Mutating a nanobody against an Elusimicrobium isomerase

A leucine set among the charged side chains of a helix marks this site on the target, 1-(5-phosphoribosyl)-5-[(5-phosphoribosylamino)methylideneamino] imidazole-4-carboxamide isomerase from Elusimicrobium minutum. The binder is a 112-residue nanobody. All structures and binding outcomes here are computed, and none is measured.

Target: MIIFPAIDILDGKCVRLFKGDFNKTTVYENDPVKTAKDFESQGSKYLHIVDLDGAKNPLNRQSEIIKRIALETELNIQTGGGIRSEEQIKDYLDNGVSSVIVGSMAAVEPEKAKGWIKTFGKERIVLSLDVNIVNNEPFVAAYGWQGSSGKNLFDLINGYTLQGLRVLCTDISRDGALQGPNIDLYKNVLNKCPGVELQASGGVAGLNDLIKLKETGVHGVIVGKALYERKFTLREALSI

Starting binder: EVQLVESGGGLVQAGGSLRLSCVASGIIIENAQMAWYRQPPGNERDWVATILNDRIAYADSVKGRFTVSRDNAKNTLYLQMNSLEPEDTATYYCWDKFNRIWGQGTLVTVSS

Numbering is sequential along each chain, not by an antibody scheme. Initially, the binder's CDR2 loop covers that leucine, target Leu71, while CDR3 lies by target Glu74. Each trial mutates the template, the best binder so far.

Trial 1. In CDR2, Asn53 grazes target Asp94 and Asp54 has no lasting contact. What does Asn53Ser/Asp54Val do?

Result: The variant ranks higher and becomes the template. Val54 rests against target Asp94, Ser53 has no steady partner, and binder Tyr37 and Trp47 gain hydrogen bonds to the target backbone. Removing a negative charge near Asp94 may help, though neither mutation is tested alone.

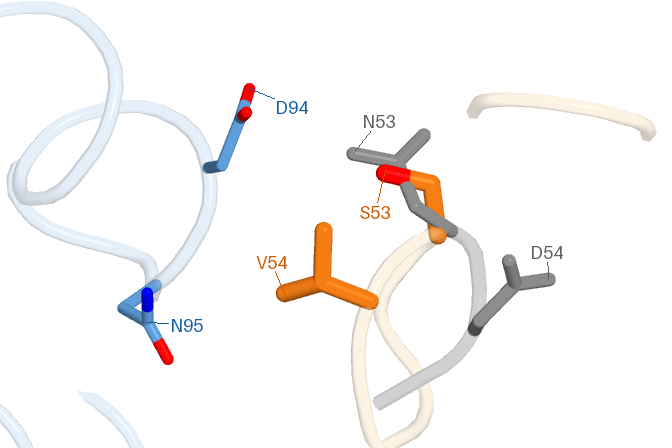
Asn53Ser/Asp54Val near target Asp94 and Asn95, with the old binder overlaid on the new pose, old side chains gray, new ones orange and target residues blue. Only one of the repeated predictions is pictured each time, with dashes for its possible hydrogen bonds; the text follows the consensus of the predictions, so the two can differ.

Trial 2. Glu30 in CDR1 has no stable contact. In CDR2, Leu52 lies against target Leu71 and Asn95, while Arg55 touches Leu71 and forms a salt bridge with target Glu64. How does Glu30Lys/Leu52Asn/Arg55Gly fare?

Result: It is superior by the score, and all three mutations carry forward. In a shifted pose, Asn52 keeps the leucine's packing partners and adds hydrogen bonds to the backbone of target Lys67 and Asn95. Gly55 gives up the salt bridge, while binder Gln33 gains a backbone-to-backbone hydrogen bond with target Asp94. A small amide bridging two helices plausibly outweighs the lost charge pair, but the credit cannot be divided.

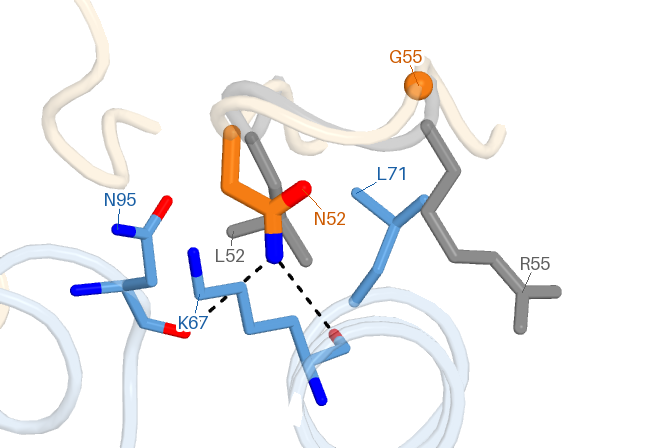
Leu52Asn/Arg55Gly near target Lys67, Leu71 and Asn95, with the old binder overlaid on the new pose.

Trial 3. Lys97 in CDR3 hydrogen-bonds to the backbone of target Leu75 and Gly96 and sits against Gly96. What follows from Lys97Leu?

Result: The design ranks far lower, and no reliable pose emerges. Leucine cannot donate side-chain hydrogen bonds to backbone carbonyls as lysine does, so the loop probably loses an anchor.

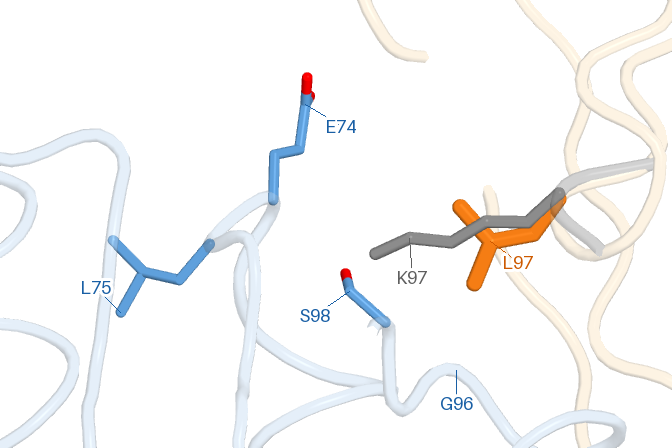
Lys97Leu with target Glu74, Leu75, Gly96 and Ser98.

Trial 4. In CDR2, Asn52 bridges target Lys67 and Asn95, Ser53 now hydrogen-bonds to Asn95, and Val54 lies against target Glu64, Lys67 and Arg68. What happens when Asn52Leu/Ser53Asn/Val54Asp restores the starting residues?

Result: By the score it is far inferior, with no dependable placement. Losing the amide bridge and putting a carboxylate near target Glu64 are both plausible causes. The original residues may also have relied on binder Arg55, now absent.

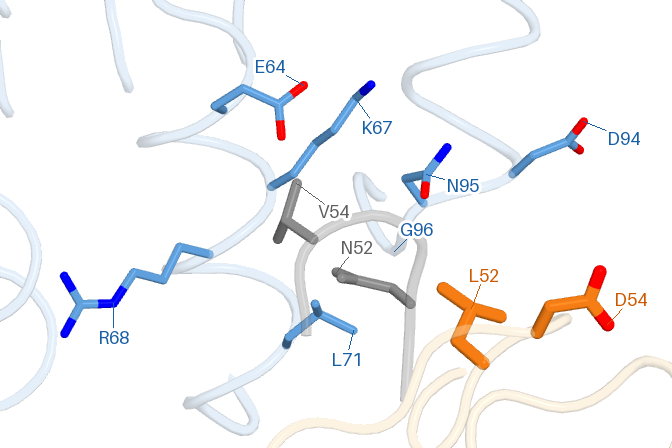
Asn52Leu/Val54Asp among target residues including Glu64, Lys67, Leu71 and Asn95.

Trial 5. Ile56 in CDR2 only brushes target Leu71. Does Ile56Met matter?

Result: It ranks about level, and the template stays. Methionine touches Leu71 just as lightly, suggesting that this position adds little packing with either side chain.

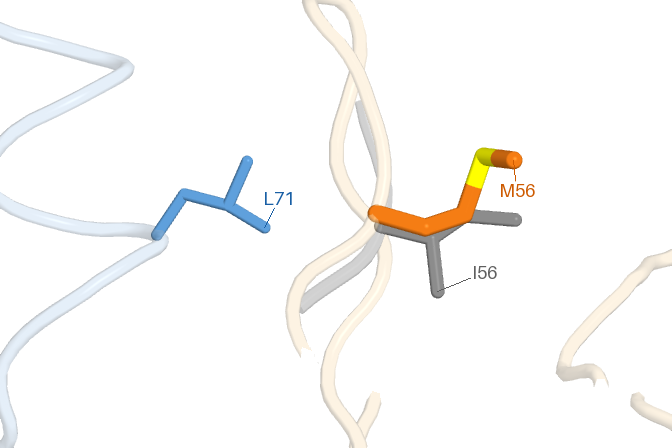
Ile56Met beside target Leu71.

Trial 6. Binder Asn52 bonds to the backbone of target Lys67 and Asn95, Val54 meets the helix around Lys67, and Lys97 bonds to target Leu75 and Gly96. How does Asn52Trp/Val54Tyr/Lys97His, spanning CDR2 and CDR3, compare?

Result: It ranks far lower. The pose moves, and Trp52 contacts target Leu71 and Asn95 without the backbone bridge. Tyr54 lies against Asn95, while His97 keeps the bond to Gly96 but not Leu75. The rings may be too bulky for the earlier fit, though no single one can be blamed.

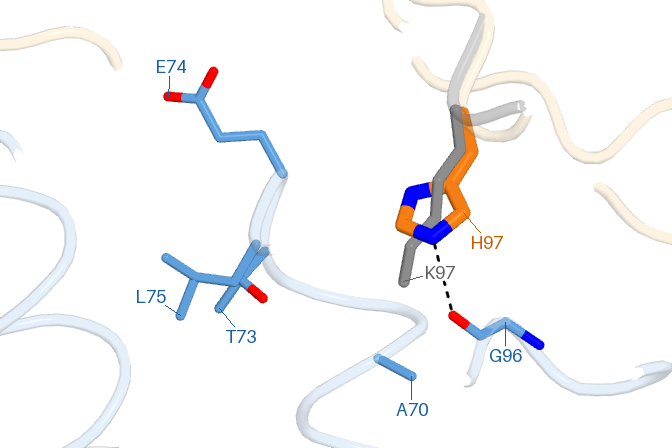
Lys97His near target Glu74, Leu75 and Gly96, with the old binder overlaid on the new pose.

Trial 7. Asn31 in CDR1 skims target Asp94 and Asn95, and Val54 in CDR2 meets target Glu64, Lys67 and Arg68. Phe98 in CDR3 rests on target Leu93 and Arg124. What does Asn31Ser/Val54Lys/Phe98Met bring?

Result: This variant is far inferior by the score, and its pose is uncertain. Target Lys67 and Arg68 might repel the new lysine, and methionine may replace the flat phenyl ring poorly, but these effects are not separated.

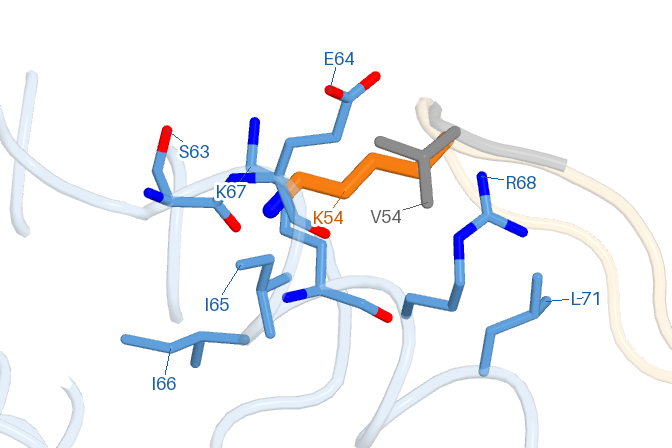
Val54Lys near target Glu64, Lys67 and Arg68, with the variant overlaid on the earlier pose.

Trial 8. Arg100 in CDR3 sits near another positive charge, target Arg124. What is the effect of Arg100Lys?

Result: The ranking hardly moves, so the template keeps arginine. Lys100 has no persistent contact. Either the repulsion is mild, or a swap that preserves the charge does little to relieve it.

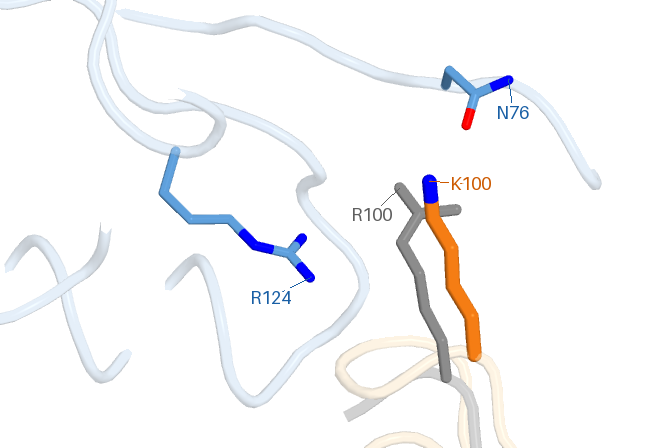
Arg100Lys with target Asn76 and Arg124.

Trial 9. Gln33 in CDR1 hydrogen-bonds to the backbone of target Ala70 and Asp94 and lies against Asn95 and Gly96. Binder Asn31 grazes target Asp94 and Asn95, as Ile56 does Leu71. Where does Asn31Tyr/Gln33Ser/Ile56Val rank?

Result: It is about equal by the score and is not adopted. Tyr31 and Val56 remain marginal. Ser33 loses the Ala70 bond but keeps the backbone pairing with Asp94, which may matter more than side-chain length. Binder Lys97 loses its bond to target Leu75, perhaps offset by binder Trp47 settling against target Glu74.

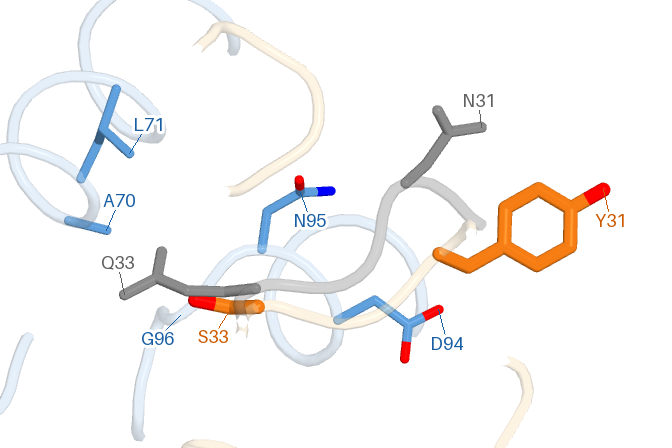
Asn31Tyr/Gln33Ser near target Ala70, Asp94, Asn95 and Gly96.

Trial 10. In CDR2, Thr50 presses against target Leu71 and Gly55 just reaches it, while Asn31 in CDR1 skims target Asp94 and Asn95. What comes of Asn31Ser/Thr50Asp/Gly55His?

Result: The combination ranks far lower and yields no trustworthy pose, so contacts cannot explain it. A carboxylate against leucine could be costly, and histidine may disturb a loop shape that glycine allows.

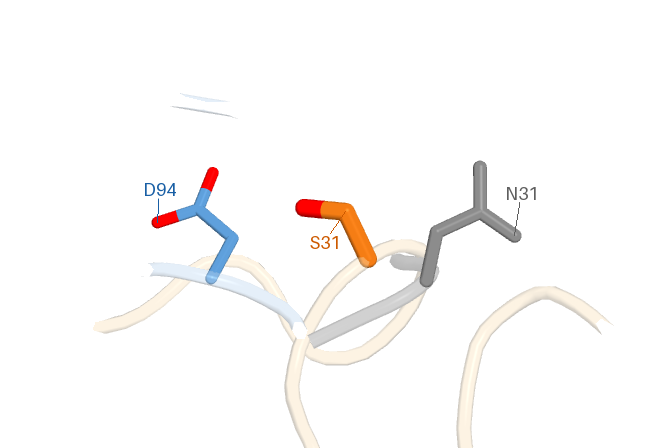
Asn31Ser beside target Asp94.

Trial 11. Lys30 in CDR1 has no regular partner on the target. What does Lys30Arg do?

Result: The two rank about the same, and lysine stays. Arg30 also finds no partner, which probably explains the tie.

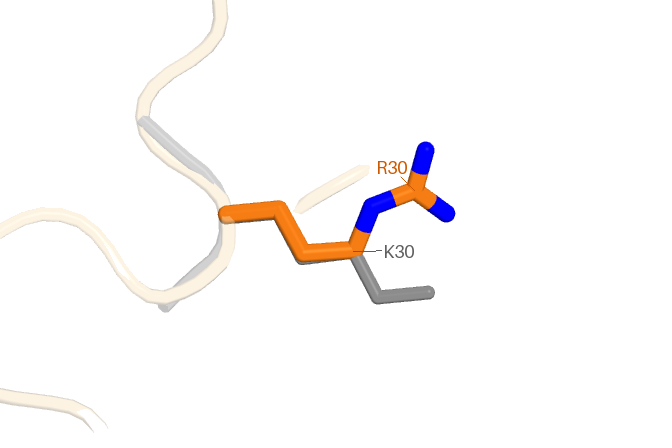
Lys30Arg, with no target residue near enough to draw.

Trial 12. Ala32 in CDR1 lightly touches target Asp94. How does Ala32Arg fare?

Result: It ranks higher and becomes the template. Arg32 forms a salt bridge with Asp94, although it also approaches target Lys90. The long, positive side chain apparently gains more from the carboxylate than it loses to the nearby like charge.

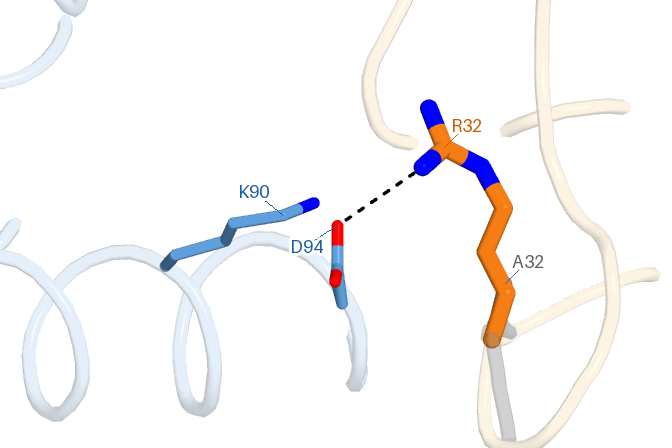
Ala32Arg with target Lys90 and Asp94.

Trial 13. Ser53 in CDR2 hydrogen-bonds to target Lys67 and Asn95. In CDR3, Lys97 bonds to target Leu75 and Gly96, and Arg100 neighbors target Arg124. What happens with Ser53Thr/Lys97Tyr/Arg100Val?

Result: The design is far inferior by the score. In an altered pose, Thr53 keeps serine's bonds, Tyr97 merely grazes Gly96, and Val100 has no stable contact. Binder Asn52 and Phe98 lose their bonds to target Asn95 and Arg124, respectively. Given trial 3, losing lysine is the likeliest cause.

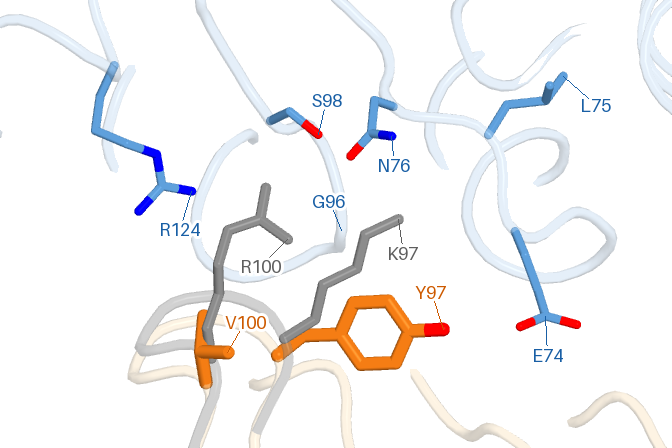
Lys97Tyr/Arg100Val near target Leu75, Gly96 and Arg124, with the old binder overlaid on the new pose.

Trial 14. The template's Lys97 reaches the backbone of target Leu75 and Gly96. What does Lys97Trp do alone?

Result: It ranks far lower. Trp97 leans on target Glu74 without either bond, and binder Asn52 loses its hold on target Asn95. Aromatic packing seems a poor substitute for a slender chain with a charged tip.

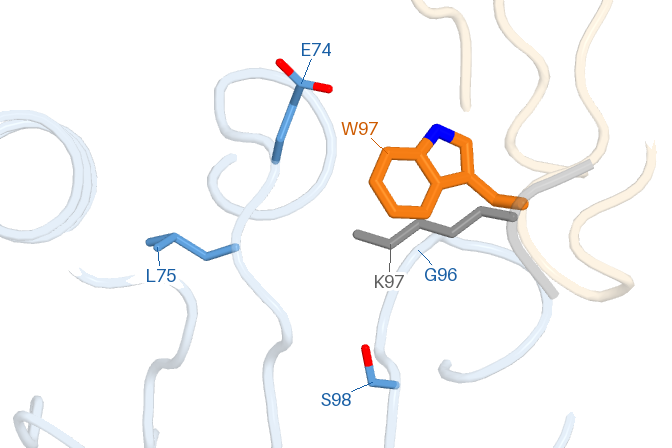
Lys97Trp with target Glu74, Leu75, Gly96 and Ser98.

The best design is the template from trial 12, carrying Glu30Lys/Ala32Arg/Leu52Asn/Asn53Ser/Asp54Val/Arg55Gly. It ranks far higher than the start, and its interface is predicted with confidence.

Final binder: EVQLVESGGGLVQAGGSLRLSCVASGIIIKNRQMAWYRQPPGNERDWVATINSVGIAYADSVKGRFTVSRDNAKNTLYLQMNSLEPEDTATYYCWDKFNRIWGQGTLVTVSS

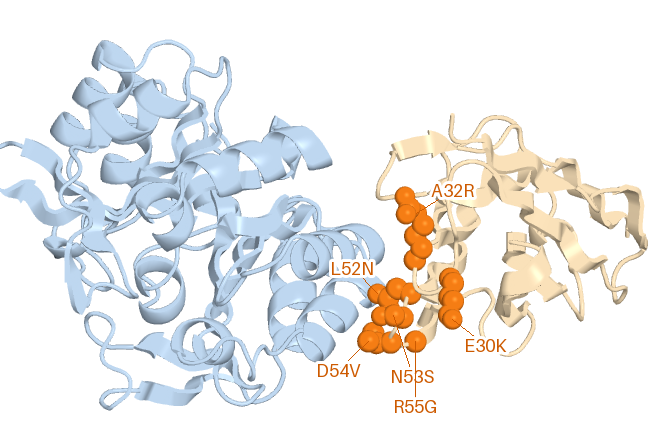
The whole final complex, with the target pale blue, the binder pale orange and side chains that differ from the start as orange spheres.

The predictions favor a binder that hydrogen-bonds to this target's exposed backbone. Single mutations give the clearest support to binder Lys97, reaching target Leu75 and Gly96, and to binder Arg32, forming a salt bridge with target Asp94. Grouped mutations suggest compact CDR2 side chains: Asn52 bridging the helices, Ser53 bonding to target Lys67 and Asn95, uncharged Thr50 and Val54 for packing, and Gly55 beside them. Binder position 33 supplies backbone pairing, and Phe98 covers target Leu93.

Conservative swaps at binder positions 30, 56 and 100 change little. The predictions disfavor leucine or aromatic rings at 97 and, less certainly, bulky residues at 52 or charges at 50 and 54.